# Shaping a minibinder against ribonuclease VapC

The binder covers a mostly helical surface of ribonuclease VapC from the Microgenomates group, where aliphatic and aromatic side chains lie among polar groups and a short loop. The binder itself is a 90-residue miniprotein that meets this surface with its first and third helices.

Target sequence: MKRYQFDSDVIIWHLRGNGQIRNYLETLPEIFISIITIGEVYQGVRNKIELQVAKRFVSKSIAYPVNSAISFQAINLIEKYTLSNGLLTMDAVIAATALETNRILVTGNIKHFKVIRGLKVVDWRDLIN

Starting binder sequence: DEDEDEDEDKKKEQKLYKKVIRLFIKILKVFLKVLKKNGGSPKIIRKIESTIRFFKFMLEDDNLDKDEFKDALDIFWDIAQEAIEVIANQ

Modelled complex:
């Protein structure tokens, strides 16, 4: 079984009723996310209904800390890719988590992450059958 | 000069610790915005604001070491978890 990490935009698509991603996520034994992803999901909700769906999703997720190794990797990625490619600070933390945990990052924003050497990235649309 | 090389290594390490603490401040500001928008209790908001101030004081420290950095990691994890739990229980 492949080990995935989910970016916040995938969760936001779930909140907004995309049935394909919802059905796929419900098949998974675990949903692994960075603790940062939780903050971004809550920041992105538009109303109370989305907030309640987000809370339920987060309660079923395994949230991973920003530990020493991840924090150092995130700084490395920021220094390598922010000026050259516009890598956002929070995307660096998310990428660092996937790298340090040897997980494939699932996102709808492939362009943001594909520049990062060593990071395995898949579009959530490619996971849906 | 051996002492000079050790001092440069300590300065590089301290510089890295401070970069991480600045990252934590950015993240806490995101949690603060979320709590303020979603009616988070004044208690958790003040606690996050105090934590940000404490991290800013650590950035002024010329002698920030590994133990203080480890404390910052623990403080960050604890406050991030508390923020998420408050949001979940609203």

All structures and binding outcomes here are computed predictions, not measurements. Target residues are always labelled as such, and all other residues belong to the binder.

## Around target F72 and I35

Trial 1 introduces Y17L/A80F into the starting design, and predicted affinity falls sharply. In helix 1, L17 rests against target F72 as the tyrosine did, while in helix 3, F80 takes over the alanine's contact with target I35. Elsewhere, L23 loses target I75 and F24 loses target V66. A large ring in place of a methyl group may wedge the surfaces apart, although the trial cannot separate the two substitutions.

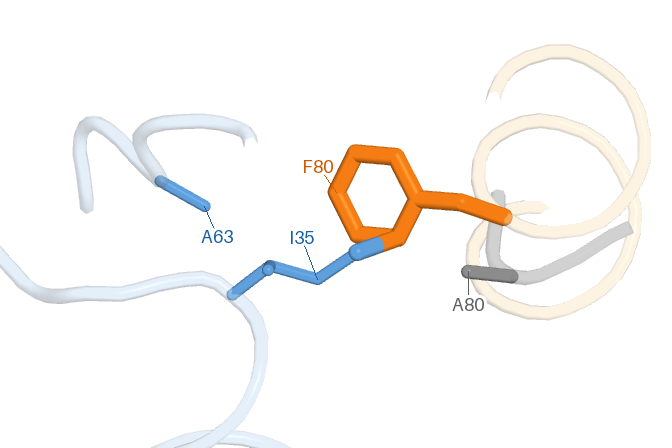
A80F beside target I35 and A63, with the old side chain in gray, the new one in orange and target residues in blue. Each close-up shows one of several predicted models, with close polar atoms joined by dashes; the text follows the consensus of the predictions, so the two can differ.

With Q81L in trial 2, predicted affinity falls. Glutamine and leucine alike only graze target I35 from this helix 3 position, so the contacts do not explain the loss.

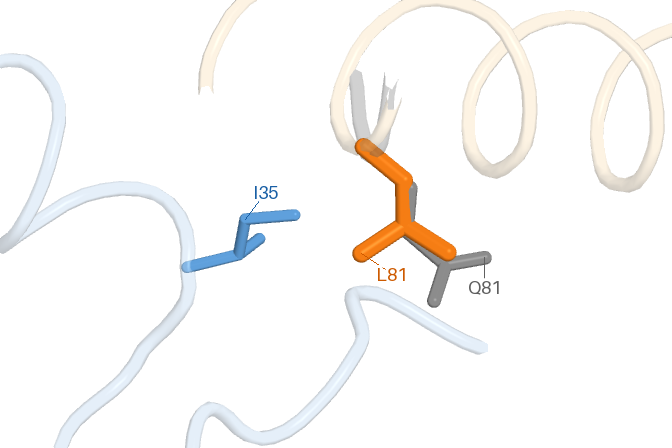
Q81L next to target I35.

Trial 3 tests L16M in helix 1 and leaves predicted affinity about the same. Methionine lies against target F72 and I75 just as leucine does, so one medium-sized hydrophobic side chain appears to stand in for another.

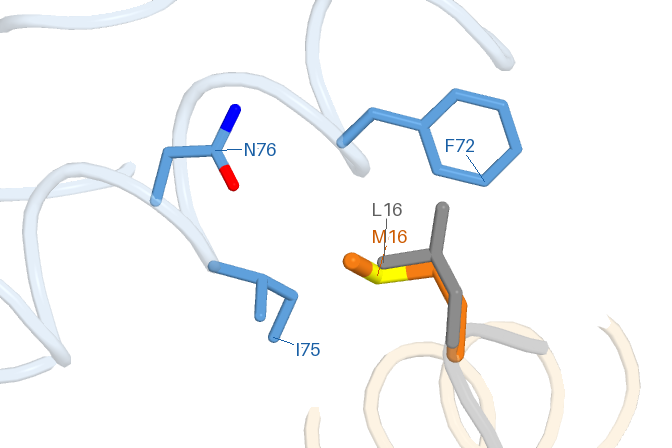
L16M with target F72, I75 and N76.

Y17H follows in trial 4, and predicted affinity holds steady. Histidine keeps the contact with target F72, which suggests that a smaller, more polar ring can also lie against that aromatic side chain. The starting sequence remains the best design so far.

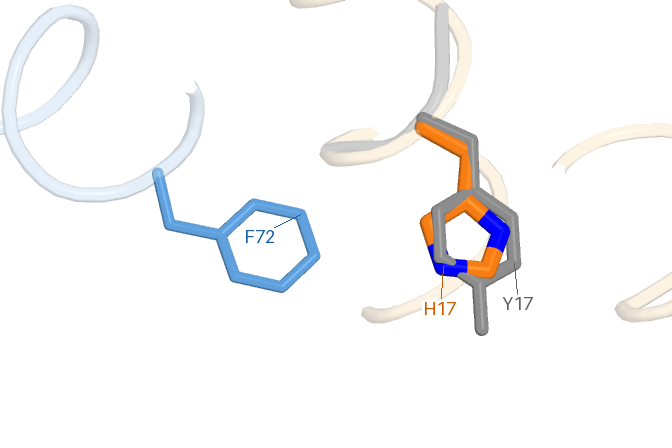
Y17H beside target F72.

## Along the target helix bearing S71 and I75

In trial 5 the substitution is L16F, and predicted affinity rises. Where leucine touched target F72 and I75, phenylalanine lies across target S71, A74, I75 and I78, and the binder shifts on the surface. L23 gains target I36 and M90, and K26 forms a salt bridge with target E40. In exchange, Y17 leaves target F72, and K19 gives up both target I75 and its salt bridge with target E79.

The benefit may come from this reseating as much as from the broad ring covering a largely nonpolar stretch of helix. L16F is carried forward.

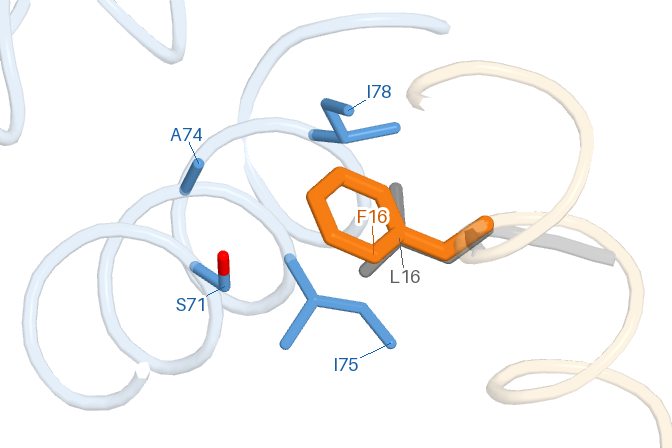
L16F with target S71, A74, I75 and I78, the old binder laid onto the new pose.

Trial 6 adds F24W/F69Y to that design, and predicted affinity falls a long way. F24 in helix 1 sat against target I36 and V66, whereas W24 hydrogen-bonds to target S71. In helix 3, F69 touched target S71, whereas Y69 hydrogen-bonds to target S68 and leans on target F72.

The binder moves again: F16 trades target S71, A74 and I78 for target F72, and K19 recovers its original partners. The new hydrogen bonds, which must compete with water, probably fail to repay the lost hydrophobic packing. Neither substitution is kept.

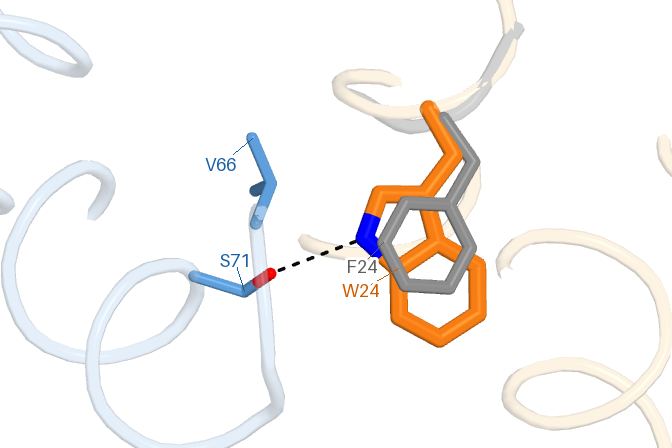
F24W with target V66 and S71, the old binder superimposed on the new pose.

## Target I36, Y42 and the loop at P65

For L23F/I87L, in trial 7, predicted affinity falls steeply. F23 in helix 1 retains leucine's partners, target I36 and M90. Near the end of helix 3, L87 keeps target Y42 but lacks isoleucine's contact with target K55. The salt bridge from K26 to target E40 also disappears, as does the contact of W77 with target Y64. Both positions remain hydrophobic, so size or shape is the likelier problem, at one site or both.

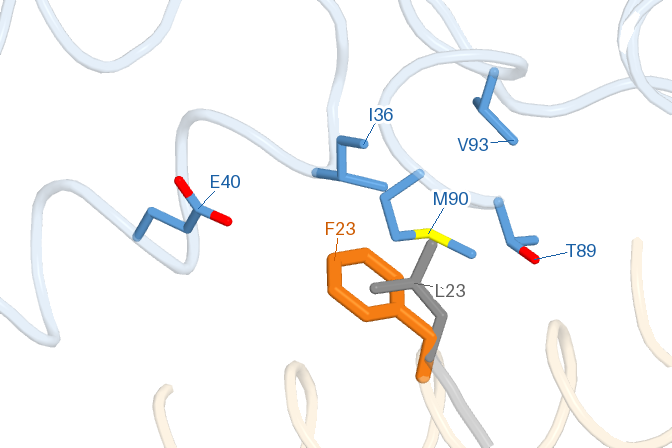
L23F among target I36, E40, T89, M90 and V93.

Trial 8 makes two substitutions in helix 3, W77L/I87T, and brings a large fall in predicted affinity. Beforehand, W77 spans target I35, A63, Y64 and P65, and I87 meets target Y42 and K55. The variant cannot be placed reliably on the target, so its contacts are unknown. Shrinking both side chains may remove too much packing with nothing in return. The best design so far still carries only L16F.

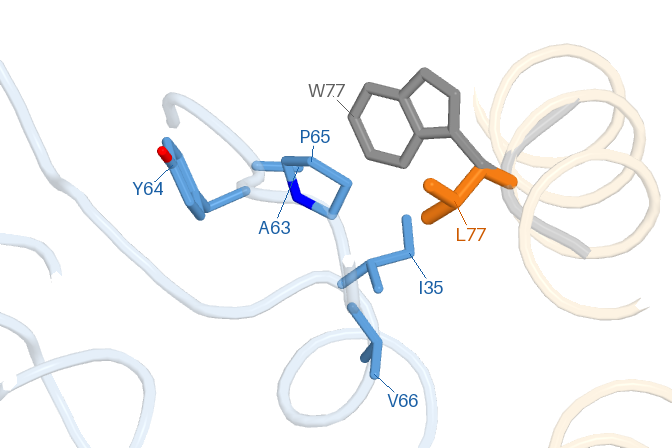
W77L with target I35, A63, Y64, P65 and V66, the variant laid onto the earlier design's pose.

Trial 9 combines I27T/W77N, and predicted affinity rises. In helix 1, T27 keeps isoleucine's contact with target I36 but not with target G39. N77 gives up tryptophan's reach to target I35, A63 and Y64, sits against target P65 and V66, and hydrogen-bonds to the backbone of target V66. Meanwhile, Y17 gains target F72 and I75, F16 exchanges target S71 and A74 for target E79, and L73 loses target N67.

Loops often leave backbone groups free to pair with a short amide side chain, so asparagine plausibly offers something that leucine could not. Neither substitution is tested alone, however, and they are carried forward together.

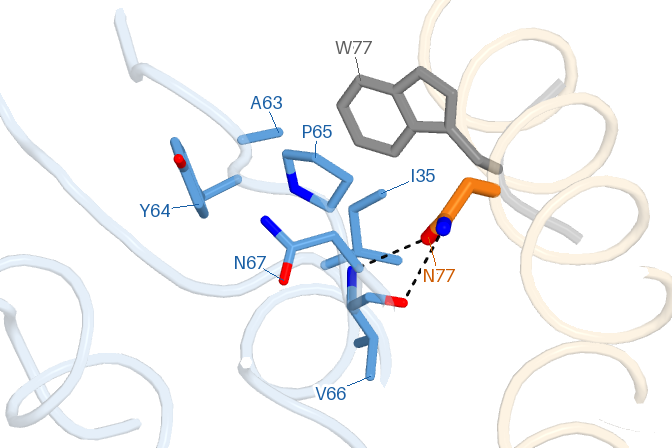
W77N with target I35, A63, Y64, P65, V66 and N67.

## Lysines facing target I78, E40 and F72

K19Q/K26R, in trial 10, leaves predicted affinity essentially unchanged. In helix 1, K19 lay against target I78, while Q19 only brushes target I78 and T89. R26 keeps the positive charge but loses the salt bridge to target E40 and finds no lasting partner. That ion pair seems to add little, as is common where water can reach the charges.

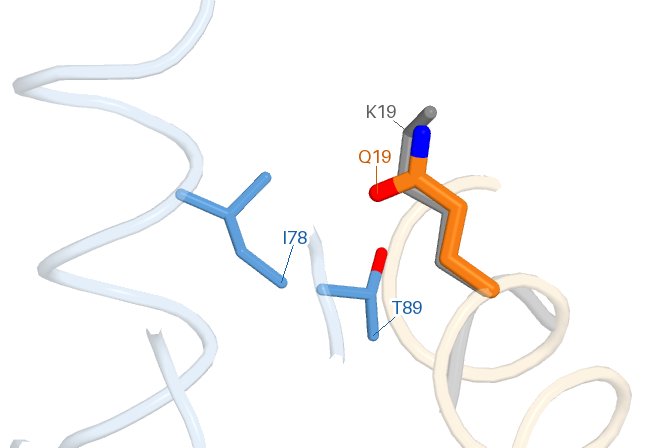
K19Q near target I78 and T89.

When trial 11 makes the pair K19Q/K70L, predicted affinity stays level. Q19 again loosens the contact with target I78, and Y17 loses target F72. In helix 3, L70 meets target F72 as K70 did, perhaps because the hydrocarbon stem of lysine already supplies the nonpolar surface that leucine offers.

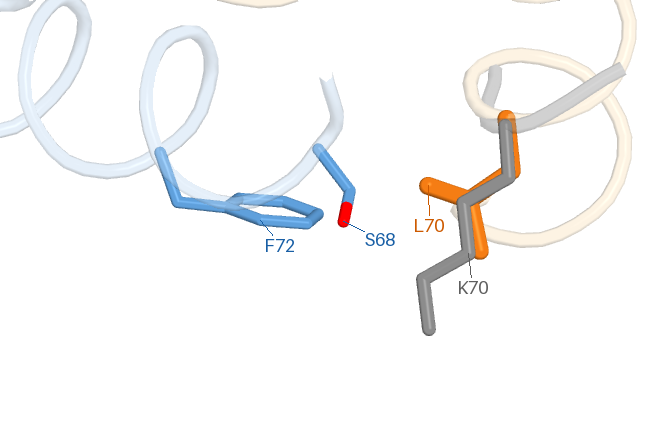
K70L beside target S68 and F72.

Trial 12 takes K19Q alone, with no real change in predicted affinity. Glutamine once more skims target I78 and T89, so lysine's closer contact with target I78 looks dispensable. The result also makes it unlikely that K19Q was masking a strong effect of K26R or K70L. None of these substitutions is kept.

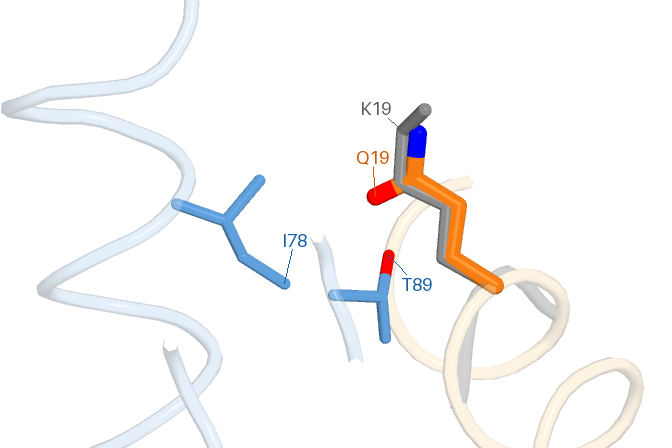
K19Q shown with target I78 and T89.

## Target I35, the I75 patch and the periphery

Trial 13 applies Q81L to the best design so far, and predicted affinity hardly moves. Glutamine grazed target I35 and A63, and leucine now settles against target I35 without evident benefit. The same substitution lowered predicted affinity in trial 2, so its effect appears to depend on the surrounding design.

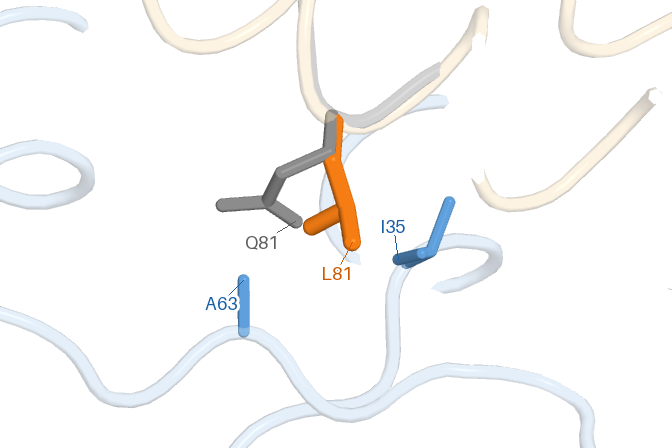
Q81L with target I35 and A63.

F16L restores the original leucine in trial 14, and predicted affinity remains much the same. L16 reaches target I75, I78 and E79, just as F16 does. The ring that helped in trial 5 seems unnecessary once T27 and N77 are present, possibly because the rest of the interface now holds the binder in position. The best design so far keeps F16.

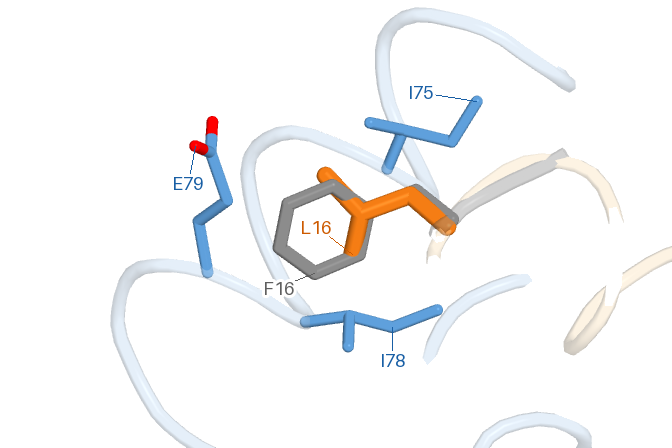
F16L facing target I75, I78 and E79.

In trial 15, V20T in helix 1 makes predicted affinity fall. Valine lightly touched target I75 and T89, while threonine brushes only the latter. Y17 loses target F72 and I75, F16 moves from target E79 to target S71 and A74, and K19 gains target T89. Threonine is close to valine in shape, so the likely cause is a hydroxyl in nonpolar surroundings that unsettles its neighbours. V20 stays.

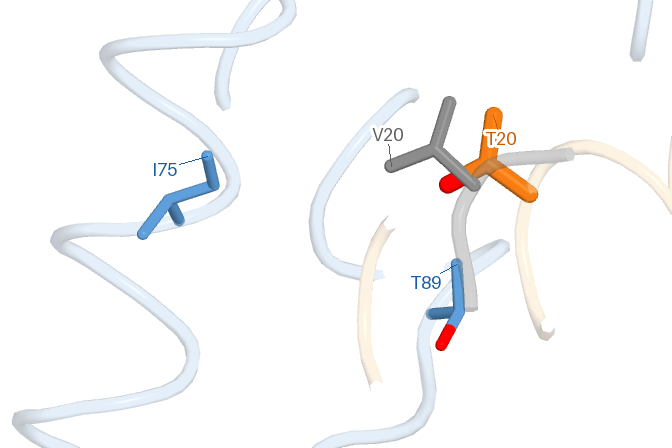
V20T near target I75 and T89.

Trial 16 reverses a charge in helix 1 with K37E, and predicted affinity is about unchanged. Neither side chain makes a persistent contact with the target, which probably explains the indifference.

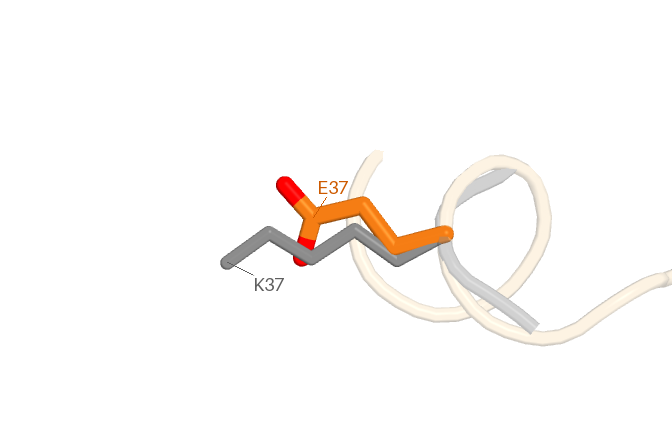
K37E, with no target residue close enough to be drawn.

## The interface as a whole

The best design overall comes from trial 9 and carries L16F/I27T/W77N. Its predicted affinity is far above that of the starting design, and its interface is modelled with confidence.

Final binder sequence: DEDEDEDEDKKKEQKFYKKVIRLFIKTLKVFLKVLKKNGGSPKIIRKIESTIRFFKFMLEDDNLDKDEFKDALDIFNDIAQEAIEVIANQ

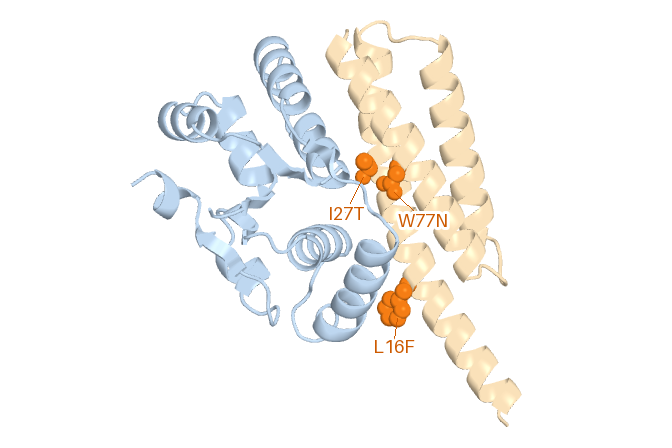
The final complex, with the target in pale blue, the binder in pale orange and the side chains that differ from the start as orange spheres.

The predictions favor a largely hydrophobic face built from two helices. On helix 1, position 16 covers target I75 and I78 with phenylalanine, or equally with leucine in the final setting. A ring at 17 meets target F72, nonpolar valine is preferred to threonine at 20, and L23 and F24 gather around target I36. On helix 3, F69 lies against target S71, F72 and I75, the small A80 meets target I35, and I87 reaches target Y42 and K55. Within this face, the polar pair T27 and N77 is favored, with the asparagine bonding to the backbone of target V66.

The lysines at 19, 26, 37 and 70 tolerate the replacements tried, with no predicted gain. Besides V20T, the predictions argue against Y17L/A80F, F24W/F69Y and L23F/I87L, each of which enlarges a side chain already in contact, and against W77L/I87T, which shrinks two. These warnings apply to the pairs, since their members are never tested singly.